Interviewer: The target is calpastatin, possibly a single domain of it: MPPTDPFSLERFVMAQTPLLDTALAELRQGRKQSHWMWFVFPQARGLGSSSTARFYGLRSLDEARAYLAHPLLKARLEQATQTVLALGAIDLHALFGSPDDKKFLSSMSLFALASPTTDTPFHQALERWNKGRPDEATLRFLGQPPPTA

The starting design is a 65-residue minibinder: MSIFSEFFSEEELEELESLLSNKDEEADEELDKIIMRMMETLGKDEKNPNTKKASLALLDMMDRY

Predicted starting complex, target first:
């Protein structure tokens, strides 16, 4: 019997199973073309309004921490993040388009805040594209102080 | 929808569309249940190329609402 899944993280495993290879291929090619953003780079739930955003959005910092404690989901998120980092100092808009370029940074902000250390790929992405700072919308959603206040 | 016919009954698809169209928060729990069930069905055969197509189509449908 698998352990209890109080945050229903299995929803991410299920979505990723048929589609993660497609997402990684598109990232390596430098252009996102398919609809996988919310479950490959999860974000705080309040940052979108679609049924996809509601279903896949993470509701709390505790849920994000549980995501990183899940061995498979952690490995997949790190793999996807490292695939973006491997492209170098590219323009995120060219890779993701709008608004997915901002959604990527929101995801990196969430998981940087959820991480117990600062030597993660999520922190590296924030250093490269967001001046090392989490985005303010994610901080507000989580009830965290702004990075400069 | 021929892309879904291998995996889902027409009745399931009609229920999904009805729940996606319903903006009441009370429908959200039932919507979550049907999405989980449908994704579980699609996840059973990772190597079937129709699973990938059906998964993308399902997610595209969800994004419209």
């Amino acid at each position: 019997m698998p352990p209890t899944d109080p945050f229903s993280l299995e929803r991410f495993v299920m979505a990723q199973t048929p589609l993660l290879d497609t997402a990684l291929a598109e990232l390596r090619q430098g252009r996102k073309q398919s609809h996988w953003m919310w479950f490959v780079f999860p974000q705080a739930r309040g940052l979108g309004s679609s049924s996809t955003a509601r279903f896949y959005g993470l509701r709390s910092l505790d849920e994000a921490r549980a995501y990183l404690a899940h061995p498979l989901l952690k490995a997949r998120l790190e793999q996807a993040t490292q695939t973006v980092l491997a492209l170098g100092a590219i323009d995120l808009h060219a890779l993701f388009g709008s608004p997915d370029d901002k959604k990527f940074l929101s995801s990196m902000s969430l998981f940087a805040l959820a991480s117990p250390t600062t030597d993660t790929p999520f922190h590296q992405a924030l250093e490269r594209w967001n001046k090392g700072r989490p985005d303010e919308a994610t901080l507000r959603f989580l009830g965290q102080p702004p990075p400069t206040a | 929808m021929s892309i879904f016919s291998e995996f889902f009954s027409e009745e399931e698809l009609e229920e999904l569309e009805s729940l996606l169209s319903n903006k009441d928060e009370e429908a959200d729990e039932e919507l979550d249940k049907i999405i989980m069930r449908m994704m579980e069905t699609l996840g059973k055969d990772e190597k079937n190329p129709n699973t990938k197509k059906a998964s993308l189509a399902l997610l595209d449908m969800m994004d419209r609402y």

Where do they meet?

Designer: The binder's second and third helices lie against a largely helical surface. There the target offers hydrophobic M14, L19, F39 and F55, alongside polar H35, T52 and R54. All structures and binding outcomes here are computational estimates, and none has been measured.

Interviewer: Binder M62, in the third helix, rests on target F55. What does M62Y do?

Designer: Predicted affinity is lower, so methionine stays. The variant cannot be placed reliably on the target, which leaves no contacts to interpret.

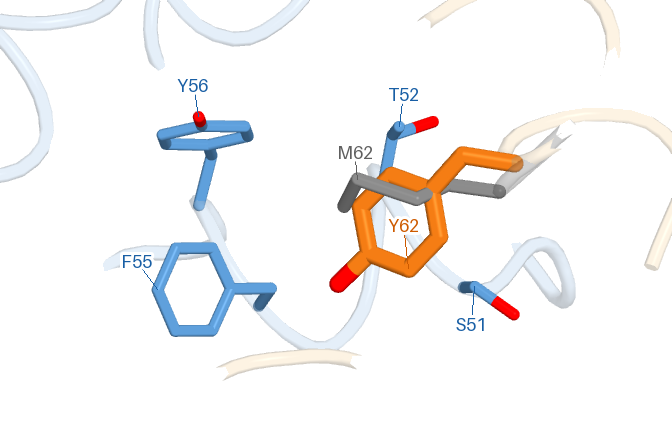
Binder edit M62Y, with the old side chain gray, the new one orange, and target S51, T52, F55 and Y56 blue. Here and below, any dashes link polar atoms that lie close in one sampled model; the text goes by what most predictions agree on, which may be fewer bonds.

Interviewer: And I34A, at a second-helix position with no lasting target contact?

Designer: It is more likely to bind, by the model, and becomes the working design. Alanine makes no steady contact either, but binder M39 gains target R11 and F55, while binder L59 loses target Y56. The helices may settle differently.

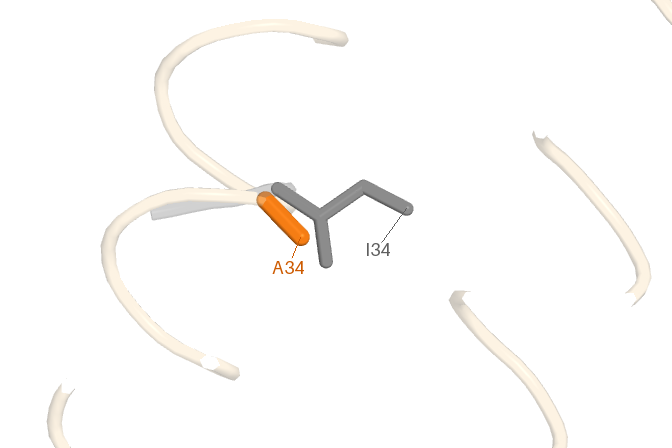
Binder edit I34A, with no target residue near enough to draw.

Interviewer: Take D32N, G43A and E46K together. Binder D32 pairs with target R54 and touches F55. Binder G43 has no steady partner, and E46, in a loop, meets target T17.

Designer: Predicted affinity is far lower, and none is kept. N32 holds on to target F55 but loses the salt bridge, and K46 leaves target T17. Either loss could matter, though this variant cannot separate them.

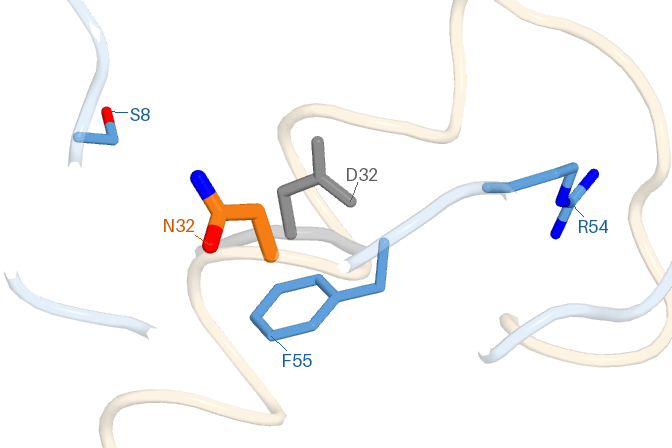
Binder edit D32N beside target R54 and F55.

Interviewer: What about G43A with D28E and L56Y? Binder D28 forms a salt bridge with target R54, and binder L56 lies against target L19.

Designer: All three enter the working design, as predicted affinity is higher. Y56 spans target L19, S34 and H35, A43 meets target M14 and T17, and E28 touches target R54 without the bridge. Broader packing from both helices probably helps, but no single edit can take the credit.

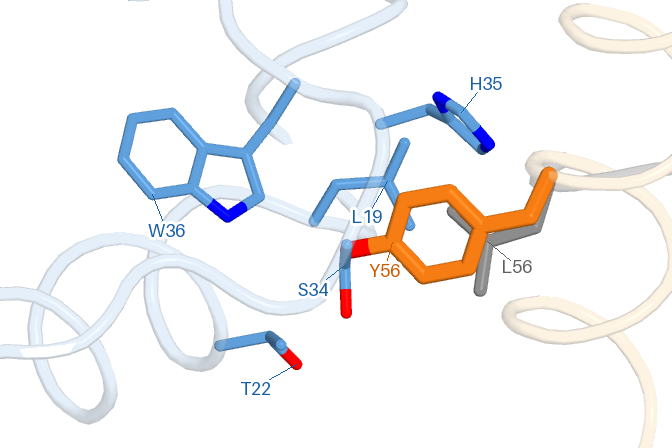
Binder edit L56Y among target L19, S34 and H35.

Interviewer: I3V and K23Y change loop residues that have no regular contact with the target. How do they fare?

Designer: By the model, the variant is more likely to bind, and both carry forward. Y23 lies against target R54, binder E28 gains a salt bridge to target R59, and V3 has no partner. An aromatic ring against arginine is a plausible benefit, although the edits come as a pair.

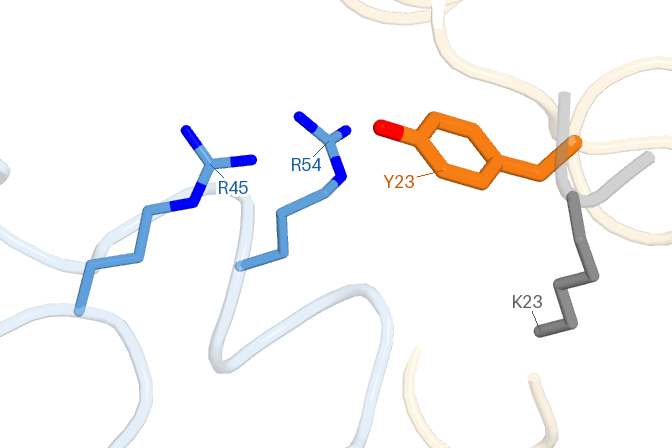
Binder edit K23Y near target R45 and R54.

Interviewer: Binder E40, in the second helix, touches target M14. What if E40K reverses its charge?

Designer: That lowers predicted affinity, so glutamate remains. Lysine still touches target M14, and the contacts don't explain the difference.

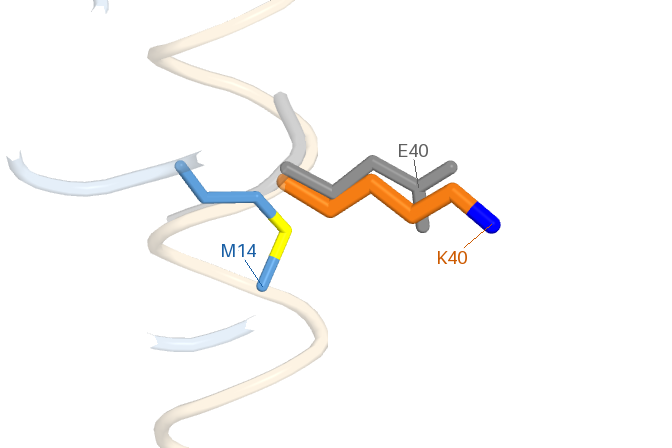
Binder edit E40K next to target M14.

Interviewer: D45N removes a charge at the end of that helix, where nothing steadily meets the target. Does it matter?

Designer: Predicted affinity is higher, and N45 joins the working design. It gains no contact, and binder E28 loses its bridge to target R59, so the reason is unclear.

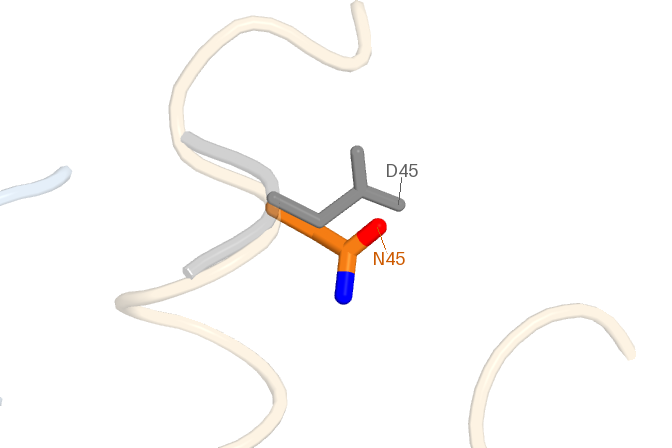
Binder edit D45N, with no target residue close enough to show.

Interviewer: Consider L31I with L59A. Binder L31 only grazes target R54. Binder L59 sits against target H35 and F39, with a backbone hydrogen bond to T52.

Designer: The variant is far less likely to bind, by the model, so both leucines stay. I31 has no stable contact, and A59 merely brushes target H35 and T52. Alanine probably leaves a hydrophobic gap, though the branched isoleucine could also disturb its helix.

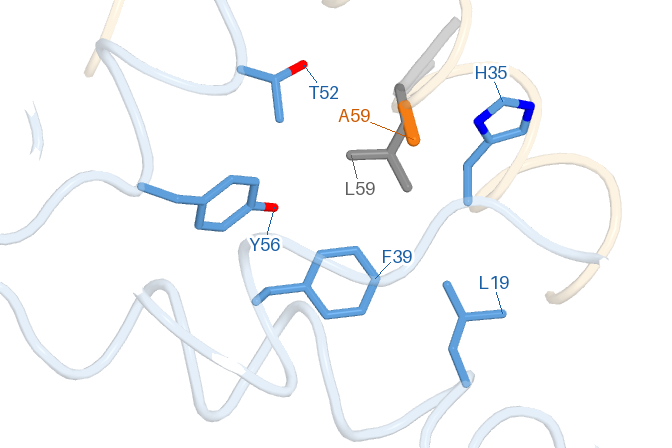
Binder edit L59A facing target H35, F39 and T52.

Interviewer: Binder D63, in the third helix, hydrogen-bonds to target H35, S50 and T52. What happens with D63S?

Designer: Predicted affinity is much lower, and the edit is dropped. Serine hardly reaches target T52 and loses those bonds. It seems too short to replace a carboxylate that accepts hydrogen bonds from several directions.

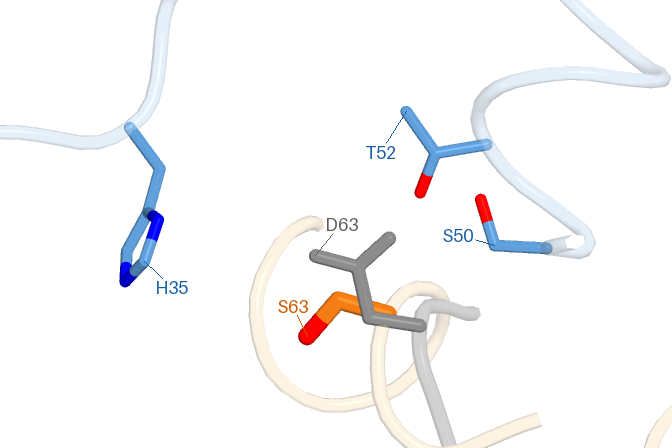
Binder edit D63S with target H35, S50 and T52.

Interviewer: How about E40Q, A43L and Y56H? Binder E40 and A43 share target M14, A43 also meets target T17, and binder Y56 covers target L19, S34 and H35.

Designer: The model makes this much less likely to bind, so the working design stands. Q40 and L43 keep their partners, but H56 retains only target L19. Binder E46 and T51 also come away from target P18. The smaller ring may cover too little, or leucine may push the nearby loop outward.

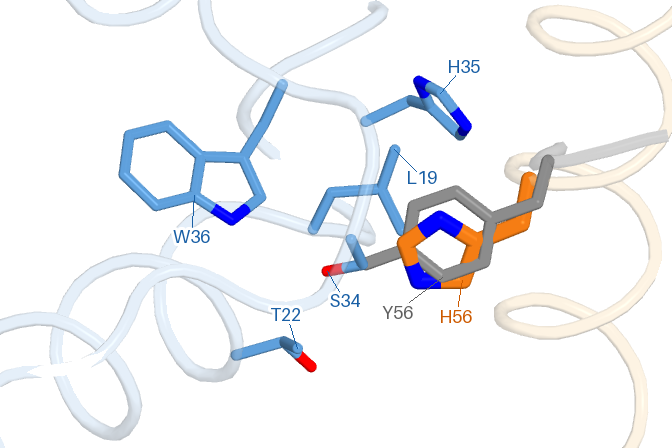
Binder edit Y56H near target L19, S34 and H35.

Interviewer: In the working design, binder M62 now touches target S51, T52 and F55. What does M62Y do in this setting?

Designer: It gives far lower predicted affinity, and methionine stays again. Tyrosine keeps those partners and adds hydrogen bonds to target S51 and R54. However, binder Y23 loses target R54, binder E28 its bridge to target R45, and binder D63 its bond to target H35. Fitting the ring apparently costs more than it gains.

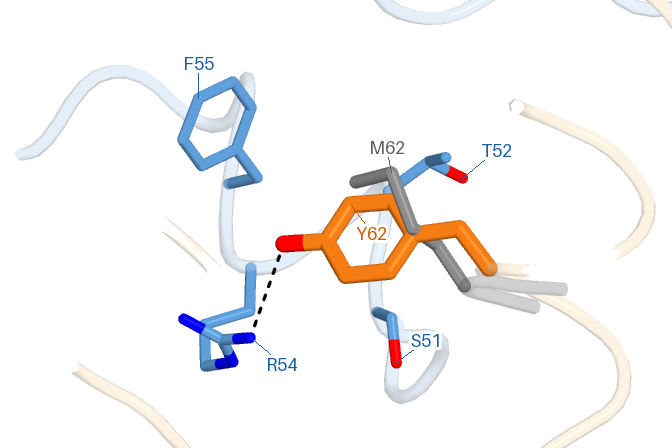
Binder edit M62Y among target S51, T52, R54 and F55.

Interviewer: Suppose L31V, E46F and D63T come together. The leucine grazes target R54, the glutamate lies on target T17 and P18, and the aspartate bonds to target H35, S50 and T52.

Designer: Binding is far less likely, by the model, and all are discarded. F46 keeps the same partners, but T63 bonds only to target T52, and binder E28 and D32 lose their bridges to target R54. Those polar losses are the likely cause.

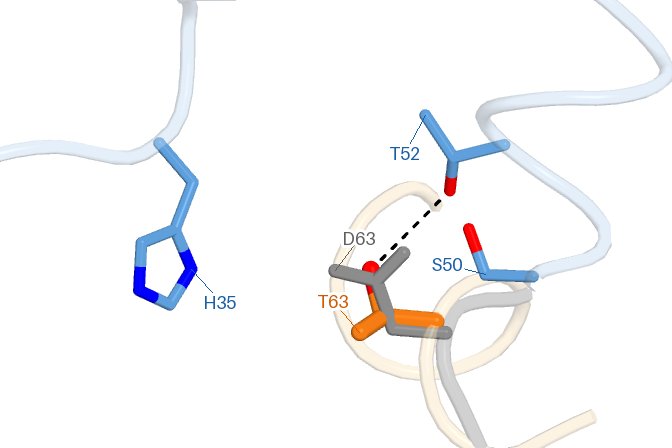
Binder edit D63T beside target H35, S50 and T52.

Interviewer: And I35V, K52Q and Y56L? Binder I35 touches target F55, binder K52 meets target L19 and bonds to T22, and binder Y56 spans target L19, S34 and H35.

Designer: Predicted affinity is lower, so none carries forward. V35 and Q52 preserve their contacts, while L56 misses target H35 and binder E46 loses target P18. Thinner packing may be responsible.

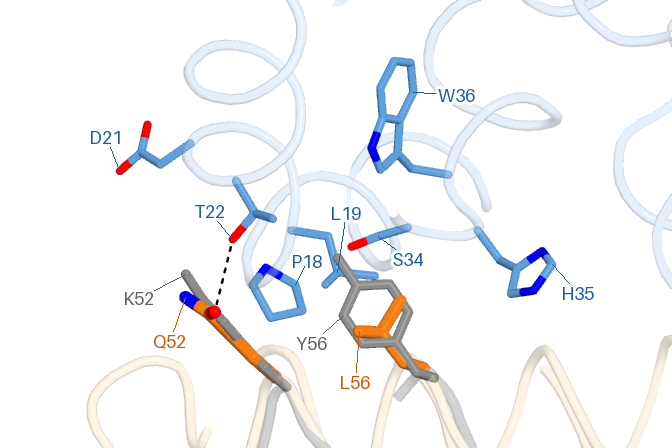
Binder edits Y56L and K52Q with target L19, T22, S34 and H35.

Interviewer: What about E46Y alone, where the binder's loop lies over target T17 and P18?

Designer: Predicted affinity is essentially unchanged, and the working design keeps glutamate. Tyrosine touches the same residues, suggesting that this contact doesn't need a negative charge.

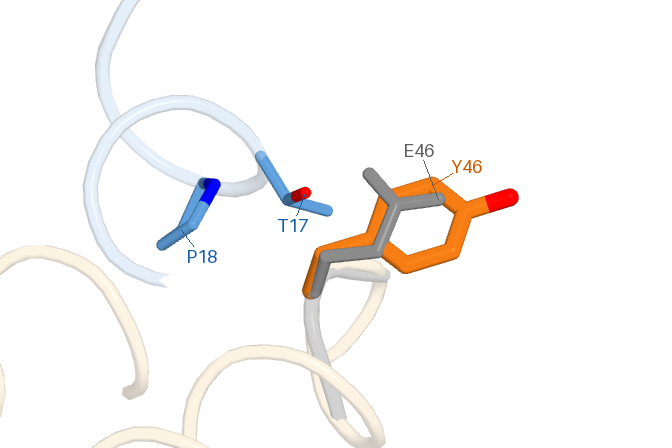
Binder edit E46Y over target T17 and P18.

Interviewer: Take A43Y, K52S and Y65T. The alanine meets target M14 and T17, the lysine target L19 and T22, and the terminal tyrosine skims target S49, S50 and S51.

Designer: This variant is much less likely to bind, by the model, and is set aside. Y43 keeps alanine's partners, S52 loses the bond to target T22, and T65 just brushes target S51. Crowding at binder position 43 or lost reach at 52 could each contribute.

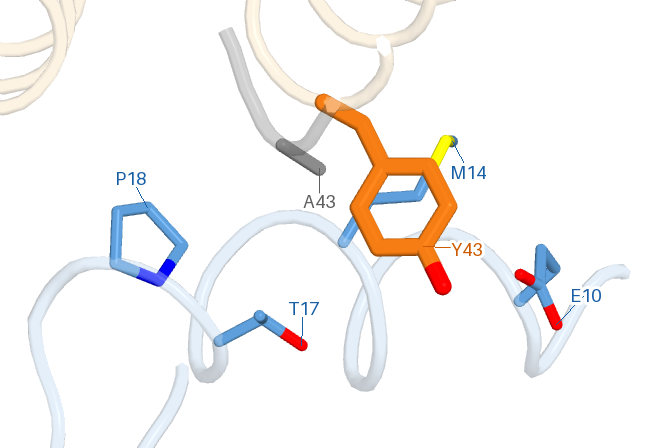
Binder edit A43Y near target M14, T17 and P18.

Interviewer: Binder L31 makes only glancing contact with target R54. What comes of L31W?

Designer: Predicted affinity is far lower, so leucine remains. Tryptophan lies against target S51, R54 and F55, but binder E28 and D32 lose their salt bridges to that arginine. The added packing seems a poor trade for those charge pairs.

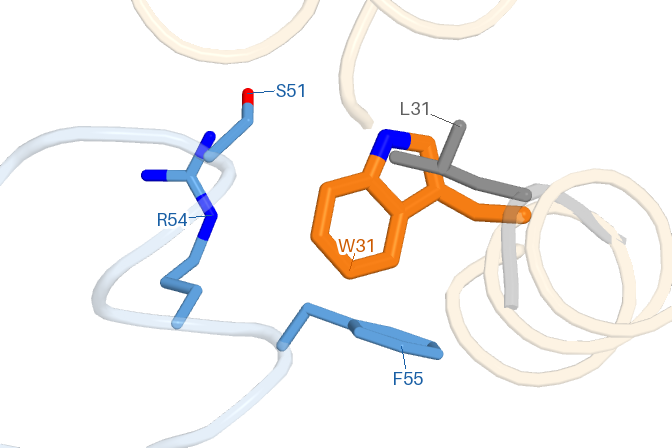
Binder edit L31W against target S51, R54 and F55.

Interviewer: And D60E, in the third helix, where aspartate scarcely reaches target H35?

Designer: By the model, it is about as likely to bind, and aspartate stays. Glutamate also only skims target H35, so the extra length appears to add nothing.

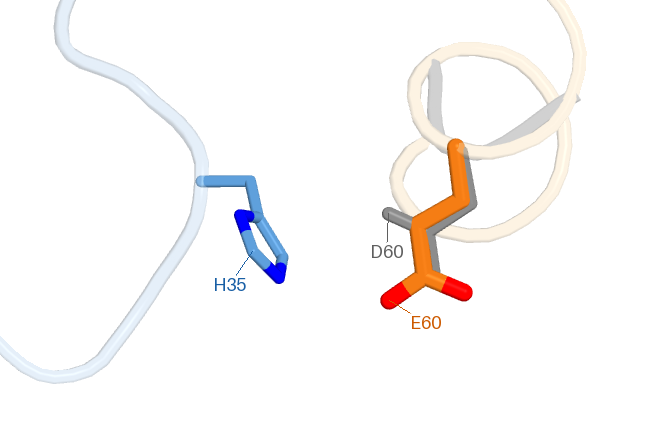
Binder edit D60E next to target H35.

Interviewer: Which design comes out best overall?

Designer: The working design carrying I3V, K23Y, D28E, I34A, G43A, D45N and L56Y. Its predicted affinity is far higher than the starting design's, and its interface is modelled with confidence. Its sequence is: MSVFSEFFSEEELEELESLLSNYDEEAEEELDKAIMRMMETLAKNEKNPNTKKASYALLDMMDRY

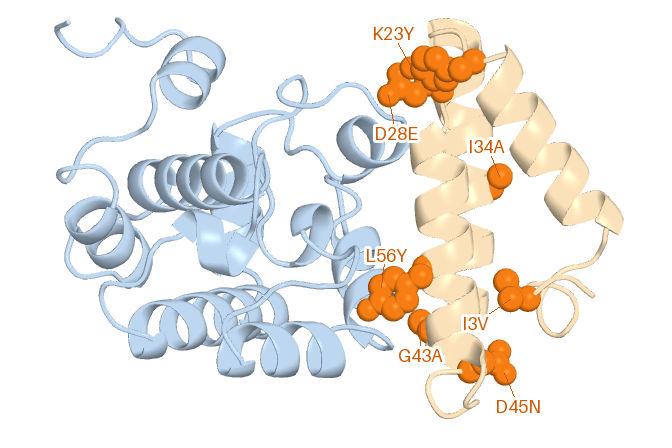
The whole final complex, with the target pale blue, the binder pale orange and side chains that differ from the start as orange spheres.

Interviewer: So what does this target want from a binder?

Designer: The predictions favor hydrophobic packing held between acidic anchors. One anchor is binder D63, bonding to target H35, S50 and T52. The other is binder E28 and D32, pairing with target R54, with binder Y23 alongside.

For packing, they favor binder I35, M36 and a flexible M62 around target F55, binder M36, M39 and a small A43 at target M14, and binder L59 at target H35 and F39. Tyrosine at binder 56 spans target L19 to H35, and a long polar residue at binder 52 reaches target T22. Several of these preferences rest on combined edits or on contacts alone. Away from the interface, binder A34 and N45 each raise predicted affinity.

On the binder, the predictions argue against shortening D63, putting lysine at 40, tryptophan at 31 or tyrosine at 62, and probably against shrinking L59. A large ring that gains contacts is disfavored when it breaks the salt bridges and hydrogen bonds already in place.